NrdR is a bacterial transcriptional repressor that controls ribonucleotide reductase genes. The sequence used here may cover only part of it.

Target sequence: MRCPYCSSEDSQVKDSRPAEDGNAIRRRRICPDCGGRFTTFERVQLRELMIIKKTGRKVPFDRDKLLRSFEIALRKRPVDRDRIERAVSGIVRRLESSGETEIPSEEIGLQVLEALKSLDDVAFVRYASVYRDFSHAEDFEKVIAEISAKIARDPSE

The starting design is a minibinder of 82 residues: GKKSKKEILDLAFDFVELAAIVFDDDYDIERRRKQYYALLEFLKKKGFISEKEYKKAKKKLKKMTDPDDIEAFIDFLKSLVQ

Predicted starting complex, target first:
Amino acid sequence: MRCPYCSSEDSQVKDSRPAEDGNAIRRRRICPDCGGRFTTFERVQLRELMIIKKTGRKVPFDRDKLLRSFEIALRKRPVDRDRIERAVSGIVRRLESSGETEIPSEEIGLQVLEALKSLDDVAFVRYASVYRDFSHAEDFEKVIAEISAKIARDPSE
Amino acid sequence: GKKSKKEILDLAFDFVELAAIVFDDDYDIERRRKQYYALLEFLKKKGFISEKEYKKAKKKLKKMTDPDDIEAFIDFLKSLVQ
């Protein structure tokens, strides 16, 4: 594995452990050339997934983009990284196990909403809110008020 | 209770960052402009940006034609309200 700090090809695995309910292997690595430490994840890819956008564009499924949407939705929420990673891996596995090679982007959004409903109500509302029509300042006022009320009911931070 | 300026800004920017990711590949610049225009009106109404800053931001927003401009615009807005 190439070191992300110095580009040495000689990085060594120091520890390997199951991750994501056994769906990934987490490997802790050290570079002998610069002493840099980093972590890699190894996952099964059963097949290539394509996302069909509303415009008709087809793009490869991007796991890191999905993970980032969860991270932003769950910002300052008491949901640890392992739960987030398991939710992402669960979505990926459901998509790979379907009979479809091309997935509408709306289906990704529904999968995320279902997972967030199970993880955190505030994050669910944040994610759902992006689908609203935002044409005026009042639209932002309403969303912020709704999210704030949810936070007040469940003040996990 | 009253929310602080920081809390309101954090919620507003978290929303636009999330929307940018969700609709990133559905390249709809008009939808993005509408959202940012509404955000600018909101920031002005709250007194978080001046009329001069509002007009400057509107000019930048009108010229946006590229998804990469979206990330730069978010960073620009964050710099205005700090």
């Amino acid at each position: 594995m190439r070191c992300p700090y110095c580009s040495s090809e000689d990085s060594q695995v120091k520890d390997s452990r199951p991750a994501e309910d056994g769906n990934a292997i987490r490997r802790r690595r050290i570079c002998p050339d610069c002493g840099g430490r980093f972590t890699t994840f190894e996952r099964v890819q059963l097949r290539e997934l394509m996302i069909i956008k509303k415009t008709g564009r087809k793009v490869p499924f991007d796991r890191d983009k999905l993970l980032r949407s969860f991270e932003i939705a769950l910002r300052k929420r008491p949901v640890d990284r392992d739960r987030i990673e398991r939710a992402v891996s669960g979505i990926v596995r459901r998509l790979e196990s379907s009979g479809e090679t091309e997935i509408p982007s709306e289906e990704i959004g529904l999968q995320v909403l279902e997972a967030l409903k199970s993880l955190d109500d505030v994050a669910f509302v944040r994610y759902a809110s992006v689908y609203r029509d935002f044409s005026h300042a009042e639209d932002f006022e309403k969303v912020i008020a709704e999210i704030s009320a949810k936070i007040a009911r469940d003040p996990s931070e | 209770g009253k929310k602080s300026k920081k809390e309101i800004l954090d919620l507003a920017f978290d929303f636009v960052e999330l929307a940018a990711i969700v609709f990133d590949d559905d390249y709809d610049i008009e939808r993005r402009r509408k959202q940012y225009y509404a955000l600018l009106e909101f920031l002005k109404k709250k007194g978080f940006i001046s009329e001069k800053e509002y007009k400057k931001a509107k000019k930048k927003l009108k010229k946006m034609t590229d998804p990469d401009d979206i990330e730069a615009f978010i960073d620009f807005l964050k710099s205005l309200v700090q």

The site is mostly helical. A nonpolar surface formed by target I72, Y127, V130, F134, F140 and I144 is bordered by basic residues, including K53, K65, R68 and R75, and by acidic E138 and E141. The binder meets it mainly through its first two helices and the loop between them.

Nothing here has been tested at the bench: all structures and effects on binding are computed. Each step applies swaps to the baseline, the best design up to that point, beginning with the starting design.

## Step 1: D25N + F42V

D25N + F42V is predicted to destabilize the complex greatly. In the binder's loop, D25 forms salt bridges with target K53 and K65, which neutral asparagine cannot keep. On the second helix, valine retains F42's contacts with target A137, F140 and E141 but falls short of I144. Lost charge and lost aromatic surface may both contribute, and neither swap is kept.

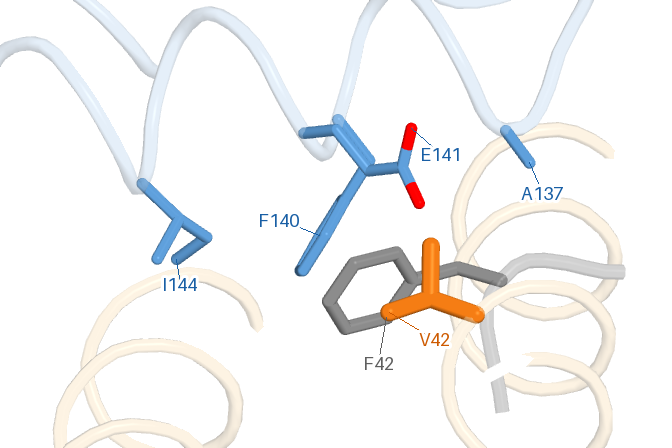
F42V beside target A137, F140, E141 and I144, with the old side chain gray, the new one orange and target residues blue. Here and below, any dashes link polar atoms that lie close in one sampled model; the description keeps to bonds found in a majority of the models.

## Step 2: K6L + D25N + D26Q

K6L + D25N + D26Q is computed to be highly unfavorable. Binder N25 and Q26 both disengage, giving up the salt bridges to target K53 and K65 and a hydrogen bond to the K54 backbone. Leucine removes binder K6's like-charge encounter with target K76 but finds no partner. A less acidic loop probably suits this basic edge poorly.

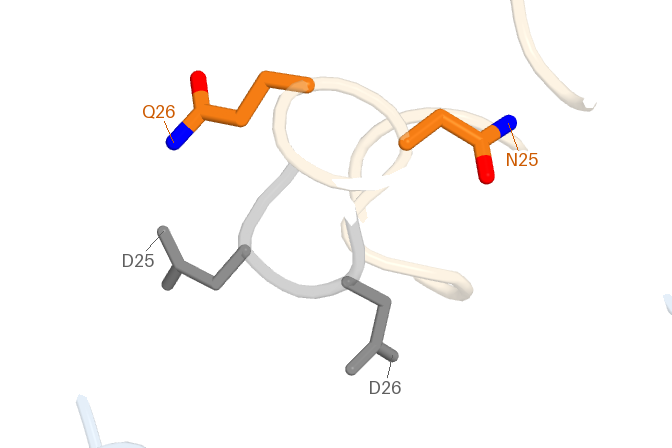
D25N and D26Q, with the old binder overlaid on the new pose and no target residue near enough to draw.

## Step 3: A12V + F15Y + E17T

A12V + F15Y + E17T, all on the first helix, is predicted to be harmless, without improving on the baseline. Binder V12 reaches target I144, and Y15 lies against S129, V130, F134 and F140 as phenylalanine does. Binder T17 trades a salt bridge with target R75 for contact with I72, so that bridge appears dispensable in this combination.

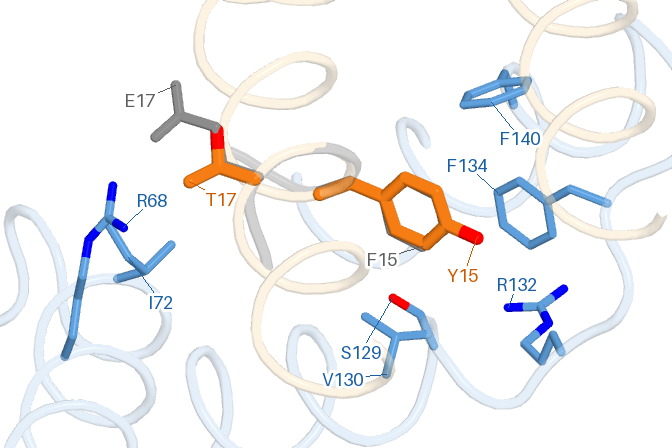
F15Y and E17T among target R68, I72, S129, V130, F134 and F140.

## Step 4: L11Y + D24L + F42R

L11Y + D24L + F42R underperforms badly in silico. No reliable bound arrangement emerges, so the new contacts are unknown. In the baseline, binder L11 rests on target I144 and I147, D24 pairs with K65, and F42 covers F140 and I144. The swaps alter size or charge at all these places, and blame cannot be divided.

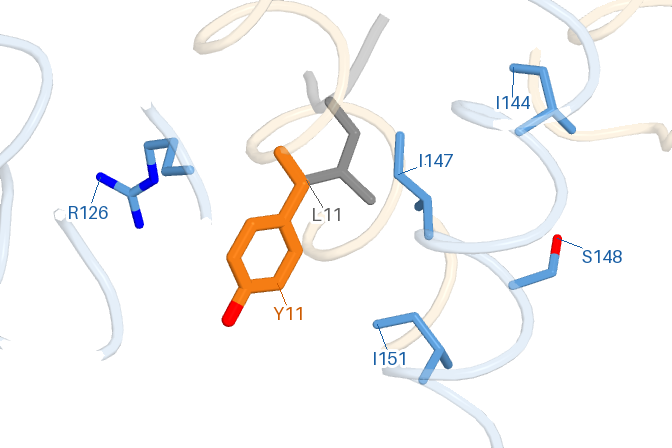
L11Y near target R126, I144, I147, S148 and I151.

## Step 5: K6R + L11R

K6R + L11R is predicted to destabilize the complex. Binder R6 has no lasting partner. R11 leaves target I144, stretching along I147 and I151 to hydrogen-bond with S148. A long, charged side chain may be a poor fit among these isoleucines, even with a new hydrogen bond.

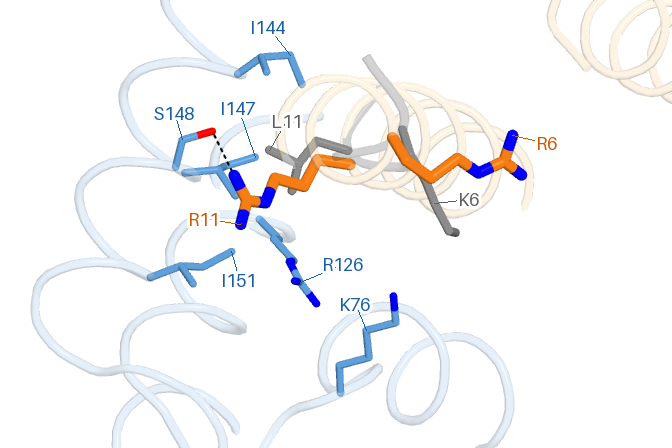
L11R and K6R with target K76, I144, I147, S148 and I151.

## Step 6: E17Q + L39G

For E17Q + L39G, the computed effect is strongly unfavorable. Binder Q17 replaces the salt bridge to target R75 with a hydrogen bond and touches I72. Glycine at binder position 39 all but abandons target F140. Since step 3 tolerates losing the charge at 17, suspicion falls on glycine, which removes nonpolar surface and tends to weaken helices.

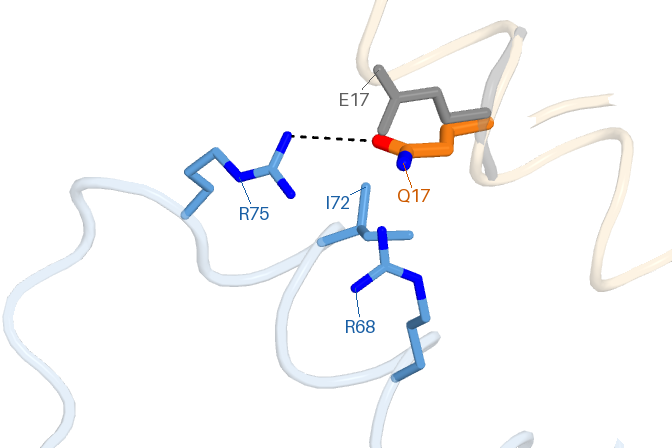
E17Q beside target R68, I72 and R75.

## Step 7: Q35S + F42V

Q35S + F42V is predicted to be very harmful. Binder Q35 only skims target V130, F134 and F140, and the shorter serine merely grazes F134. As in step 1, V42 covers less than phenylalanine, and binder K45 loses its salt bridge to target E138. The recurrence suggests that valine serves position 42 poorly, although it is never tested alone.

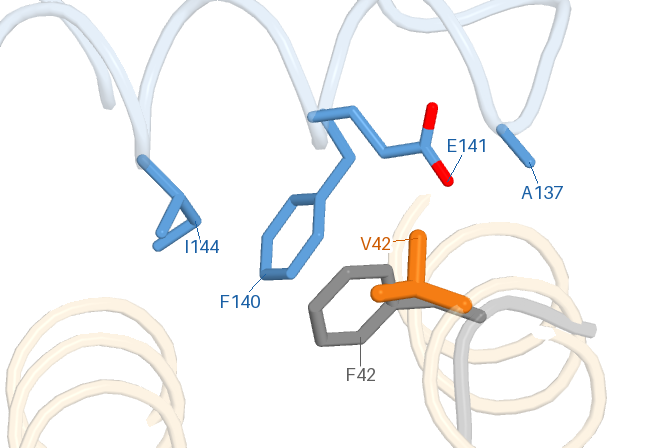
F42V against target A137, F140, E141 and I144.

## Step 8: D14Y + K45Y

D14Y + K45Y underperforms the baseline by a wide margin in silico. Binder Y14 touches target I72, R75 and R126 and hydrogen-bonds to the I72 backbone, but D14's salt bridge with R75 is gone. Binder Y45 forfeits the bridges to target E138 and E141, and binder D10 separates from target K76. The added aromatic contact apparently cannot repay these lost charge pairs.

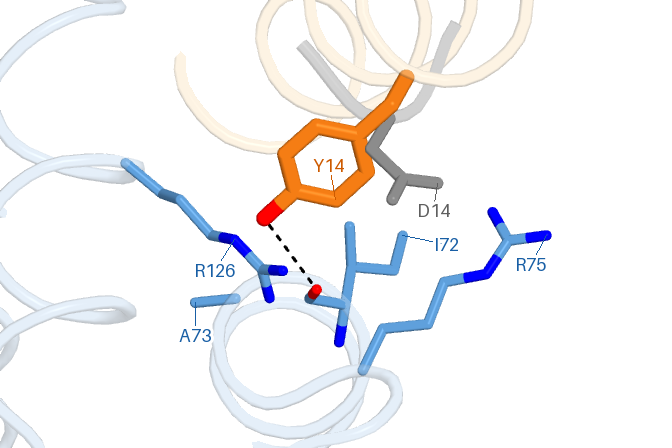
D14Y among target I72, A73, R75 and R126.

## Step 9: K6R + L18P + E41L

K6R + L18P + E41L is predicted to destabilize the complex severely. Binder L18 nestles among target S69, I72, A73, R126, Y127 and V130, whereas proline only brushes I72. The binder shifts, and its F15 and A19 leave target V130. Binder R6 stays unengaged and L41 keeps contact with target A137, so the likeliest cause is proline, which vacates the pocket and interrupts the helix's backbone hydrogen bonding.

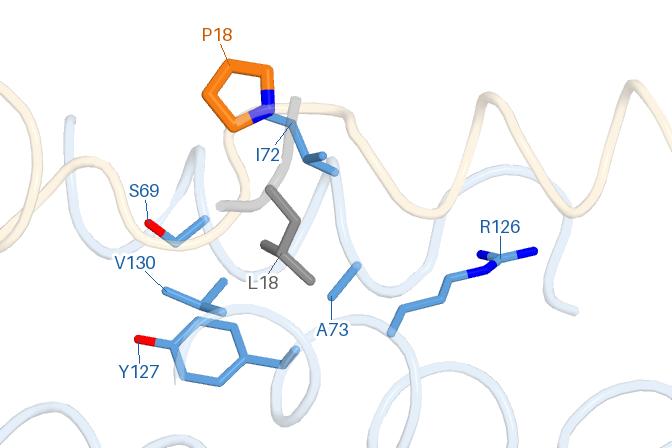
L18P with target S69, I72, A73, R126, Y127 and V130.

## Step 10: Q35M + F42Y

Q35M + F42Y is predicted to stabilize the complex. Binder M35 settles against target F134 and F140, which glutamine hardly engages, and a flexible nonpolar chain plausibly suits these rings. Binder Y42 keeps an aromatic face against target A137, F140 and E141. It loses I144, so that loss alone is unlikely to explain the valine results. Neither swap can take sole credit, and both enter the baseline.

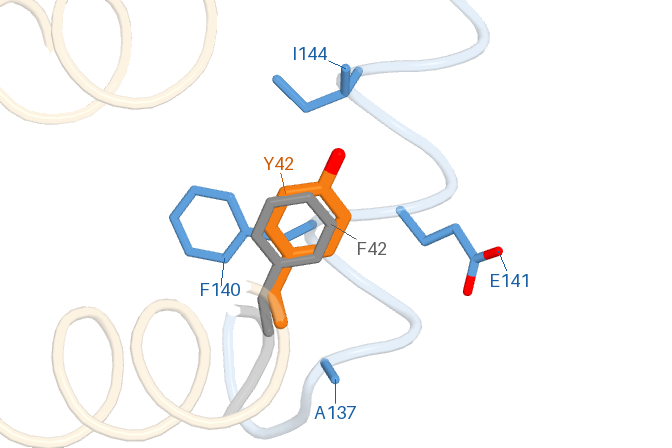
F42Y alongside target A137, F140, E141 and I144.

## Step 11: E17Y + D25Y + Y42L

E17Y + D25Y + Y42L is computed to be unfavorable against the new baseline. Binder Y17 touches target R68 and I72 but lacks glutamate's salt bridges to R68 and R75. Binder Y25 gains hydrogen bonds with target L66 and S105 while surrendering the charge pair with K65, and L42 loses A137. The result fits a preference for an acid at 25 and a ring at 42, without separating them.

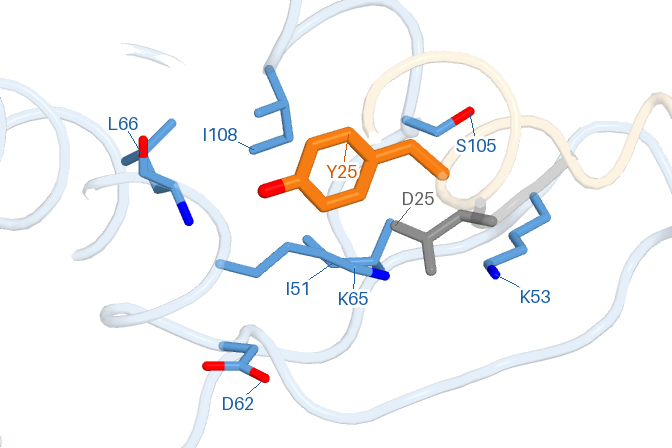
D25Y near target K53, K65, L66, S105 and I108.

## Step 12: K3L + Y27E

K3L + Y27E is computed to be neutral. Near the binder's N terminus, leucine touches target S148 just as lysine does. In the loop, binder E27 meets target T55, whereas tyrosine has no consistent partner. These peripheral contacts seem to matter little, and the baseline stands.

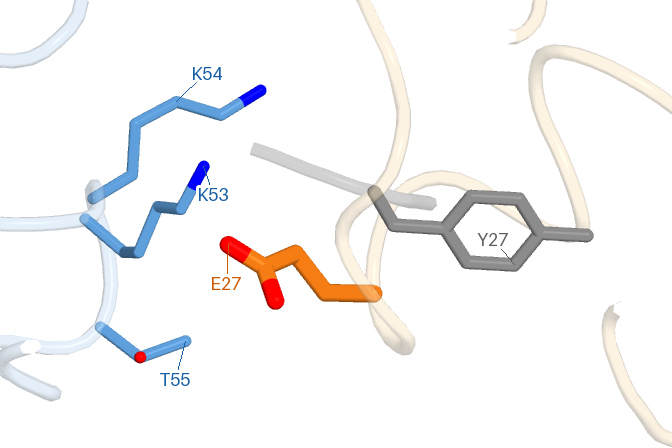
Y27E by target K53, K54 and T55, with the old binder overlaid on the new pose.

## Step 13: F15I + D25E + K78G

F15I + D25E + K78G outperforms the baseline in silico. Binder I15 gives up target S129, V130 and F140, keeps F134 and V143, and gains I147, while binder Y42 regains target I144. Binder E25 preserves the salt bridge to target K65, and its longer chain lies against I51 and K53. Position 78, on the fourth helix, has no lasting target contact either way. A better nonpolar fit or the acid's longer reach could explain the gain, and all three swaps are carried forward.

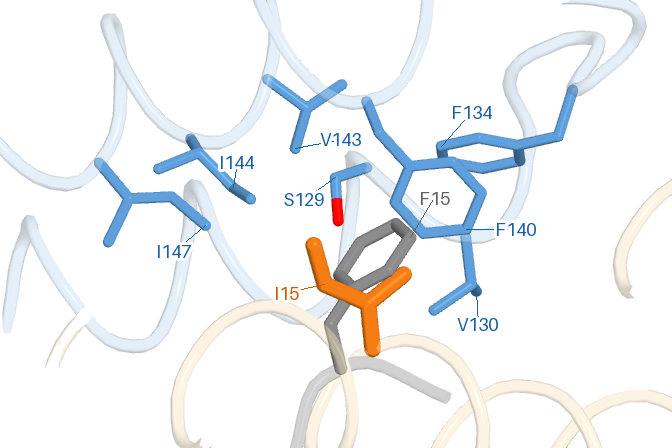
F15I among target S129, V130, F134, F140, V143 and I147.

## Step 14: K3L + I8K + L11N

K3L + I8K + L11N is predicted to leave stability about unchanged. Binder L3 again touches target S148, and K8 takes up the I144 contact that position 11 relinquishes. Binder N11 touches target I147 and hydrogen-bonds to R126. Position 11 can thus accept a compact polar residue, at least with this possible compensation. The swaps are not adopted.

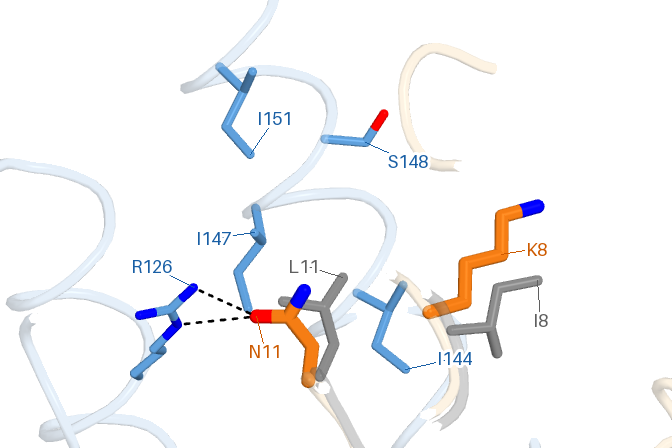
L11N and I8K near target R126, I144, I147 and I151.

## Step 15: L11V + D26A + K45R

In silico, L11V + D26A + K45R performs on a par with the baseline, which is retained. Binder V11 touches target I144 and I147, and R45 preserves the salt bridge to E138. Binder A26 loses hydrogen bonds to target K54 and S105, but binder D24 and E25 gain bridges to target K53 and R57, respectively. The neighboring acids may cover for the missing one.

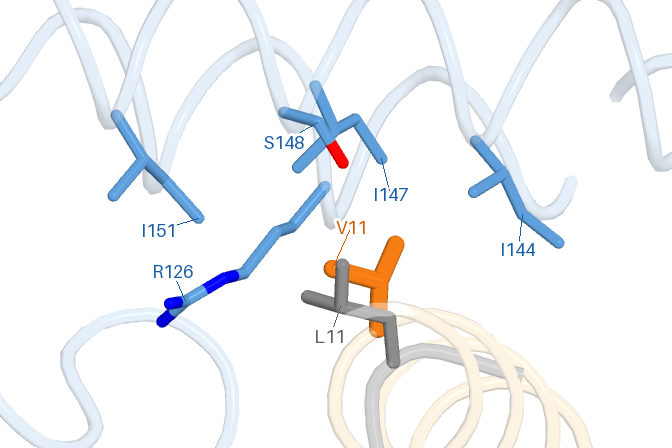
L11V beside target R126, I144, I147 and I151.

## Step 16: D26P + A38L + L39F

D26P + A38L + L39F is computed to be deeply unfavorable. Binder P26 touches target R57 and loses aspartate's hydrogen bonds, though step 15 tolerates that loss. Binder L38 keeps target F134, S135 and H136 but loses F140, which F39 still touches. Binder K34 also parts from target D133 and S135. Larger side chains may crowd this close approach of the second helix, and proline may constrain the loop.

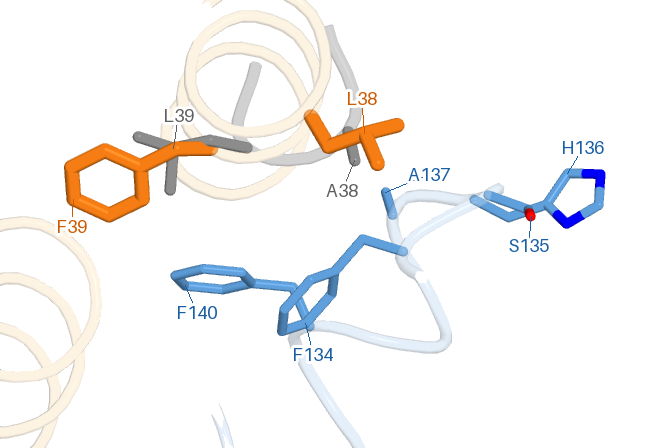
A38L and L39F facing target F134, S135, H136 and F140.

## Step 17: K5R + I21L

K5R + I21L is predicted to be harmless but brings no gain, so it is not kept. Binder position 5 stays clear of the target. Binder L21 retains target K65 and R68 while exchanging S69 for I72. Either isomer seems able to lie along the nonpolar stems of these basic residues.

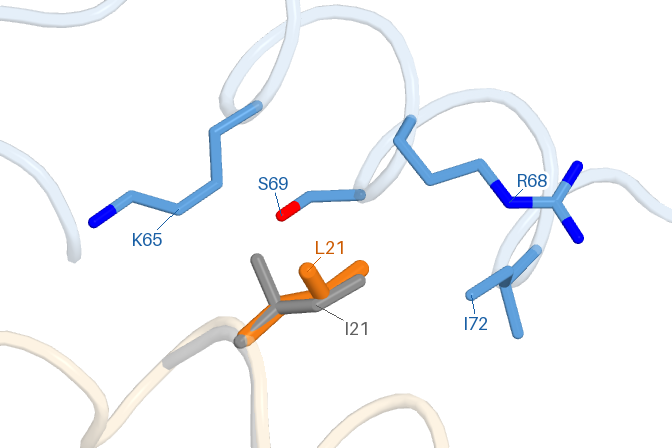
I21L with target K65, R68, S69 and I72.

## Step 18: F23T + D26E + L39I

F23T + D26E + L39I is predicted to be highly harmful. Binder F23 rests against target V130 and Y131, and threonine reaches neither. Binder E26 keeps the charge but not the hydrogen bonds to target K54 and S105. Binder I39 still touches target F140, yet binder I15 and V16 lose nonpolar contacts. Removing the ring at 23 may loosen the whole first helix, though the other swaps could contribute.

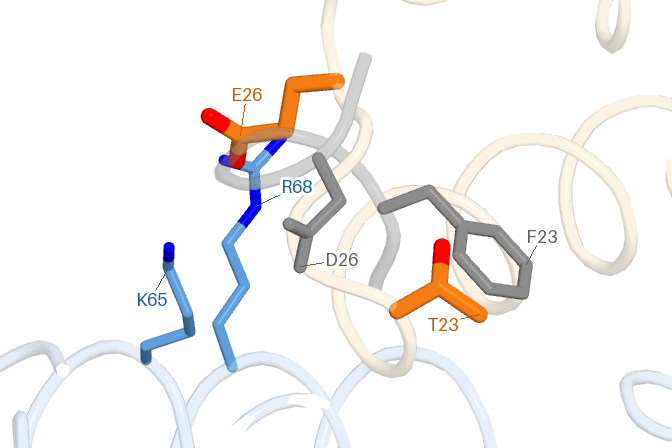
D26E and F23T near target K65 and R68, with the old binder overlaid on the new pose.

## Step 19: E17D + A38P + K45Y

E17D + A38P + K45Y falls far below the baseline in silico. The shorter acid at binder position 17 loses its bridges to target R68 and R75, and binder Y45 cannot pair charges with target E138. Binder P38 keeps alanine's partners, target F134, S135, H136 and F140, so contacts reveal no fault there, but proline may strain the helix.

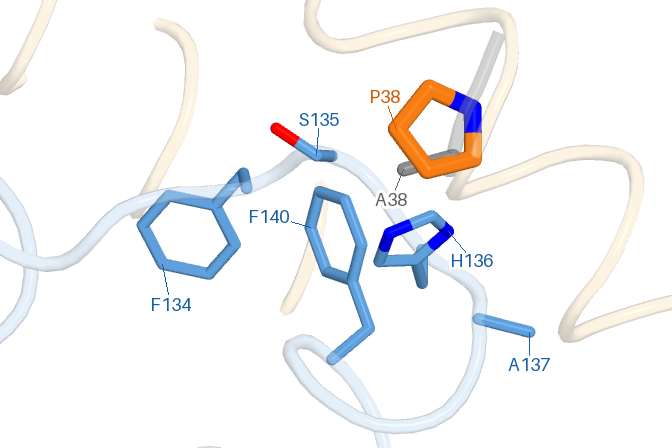
A38P against target F134, S135, H136 and F140.

## What the target wants

The best design is the baseline from step 13, carrying F15I + D25E + Q35M + F42Y + K78G. It far outperforms the starting design in silico, with a confidently predicted interface.

Final sequence: GKKSKKEILDLAFDIVELAAIVFDEDYDIERRRKMYYALLEYLKKKGFISEKEYKKAKKKLKKMTDPDDIEAFIDFLGSLVQ

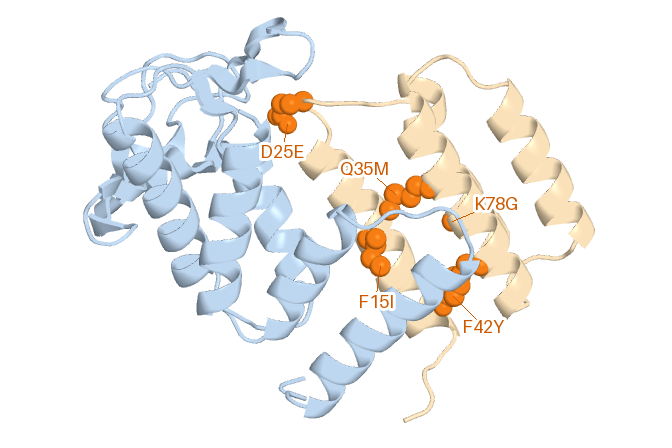
The final complex, with the target pale blue, the binder pale orange and side chains that differ from the start as orange spheres.

Because the swaps come in groups, preferences at single positions are inferences. The predictions favor a nonpolar center. On the binder's first helix, I15 meets target F134, V143 and I147, L18 sits between I72 and Y127, and V22 and F23 cover V130 and Y131. On its second helix, M35, a small A38, L39 and an aromatic residue at 42 surround target F140.

Around that center, the predictions favor complementary charges: acids at binder positions 14, 24 and 25 facing target R75 and K65, and lysine or arginine at 45 facing E138. Binder E17 and D26 make polar contacts too, but each can be replaced in some combinations. Position 21 accepts leucine or isoleucine, and position 11 accepts leucine, valine or asparagine.

The predictions argue against proline or glycine within the binding helices, tyrosine or arginine at 11, extra bulk at 38 and 39, removal of the rings at 23 and 42, and loss of charge at 25 or 45.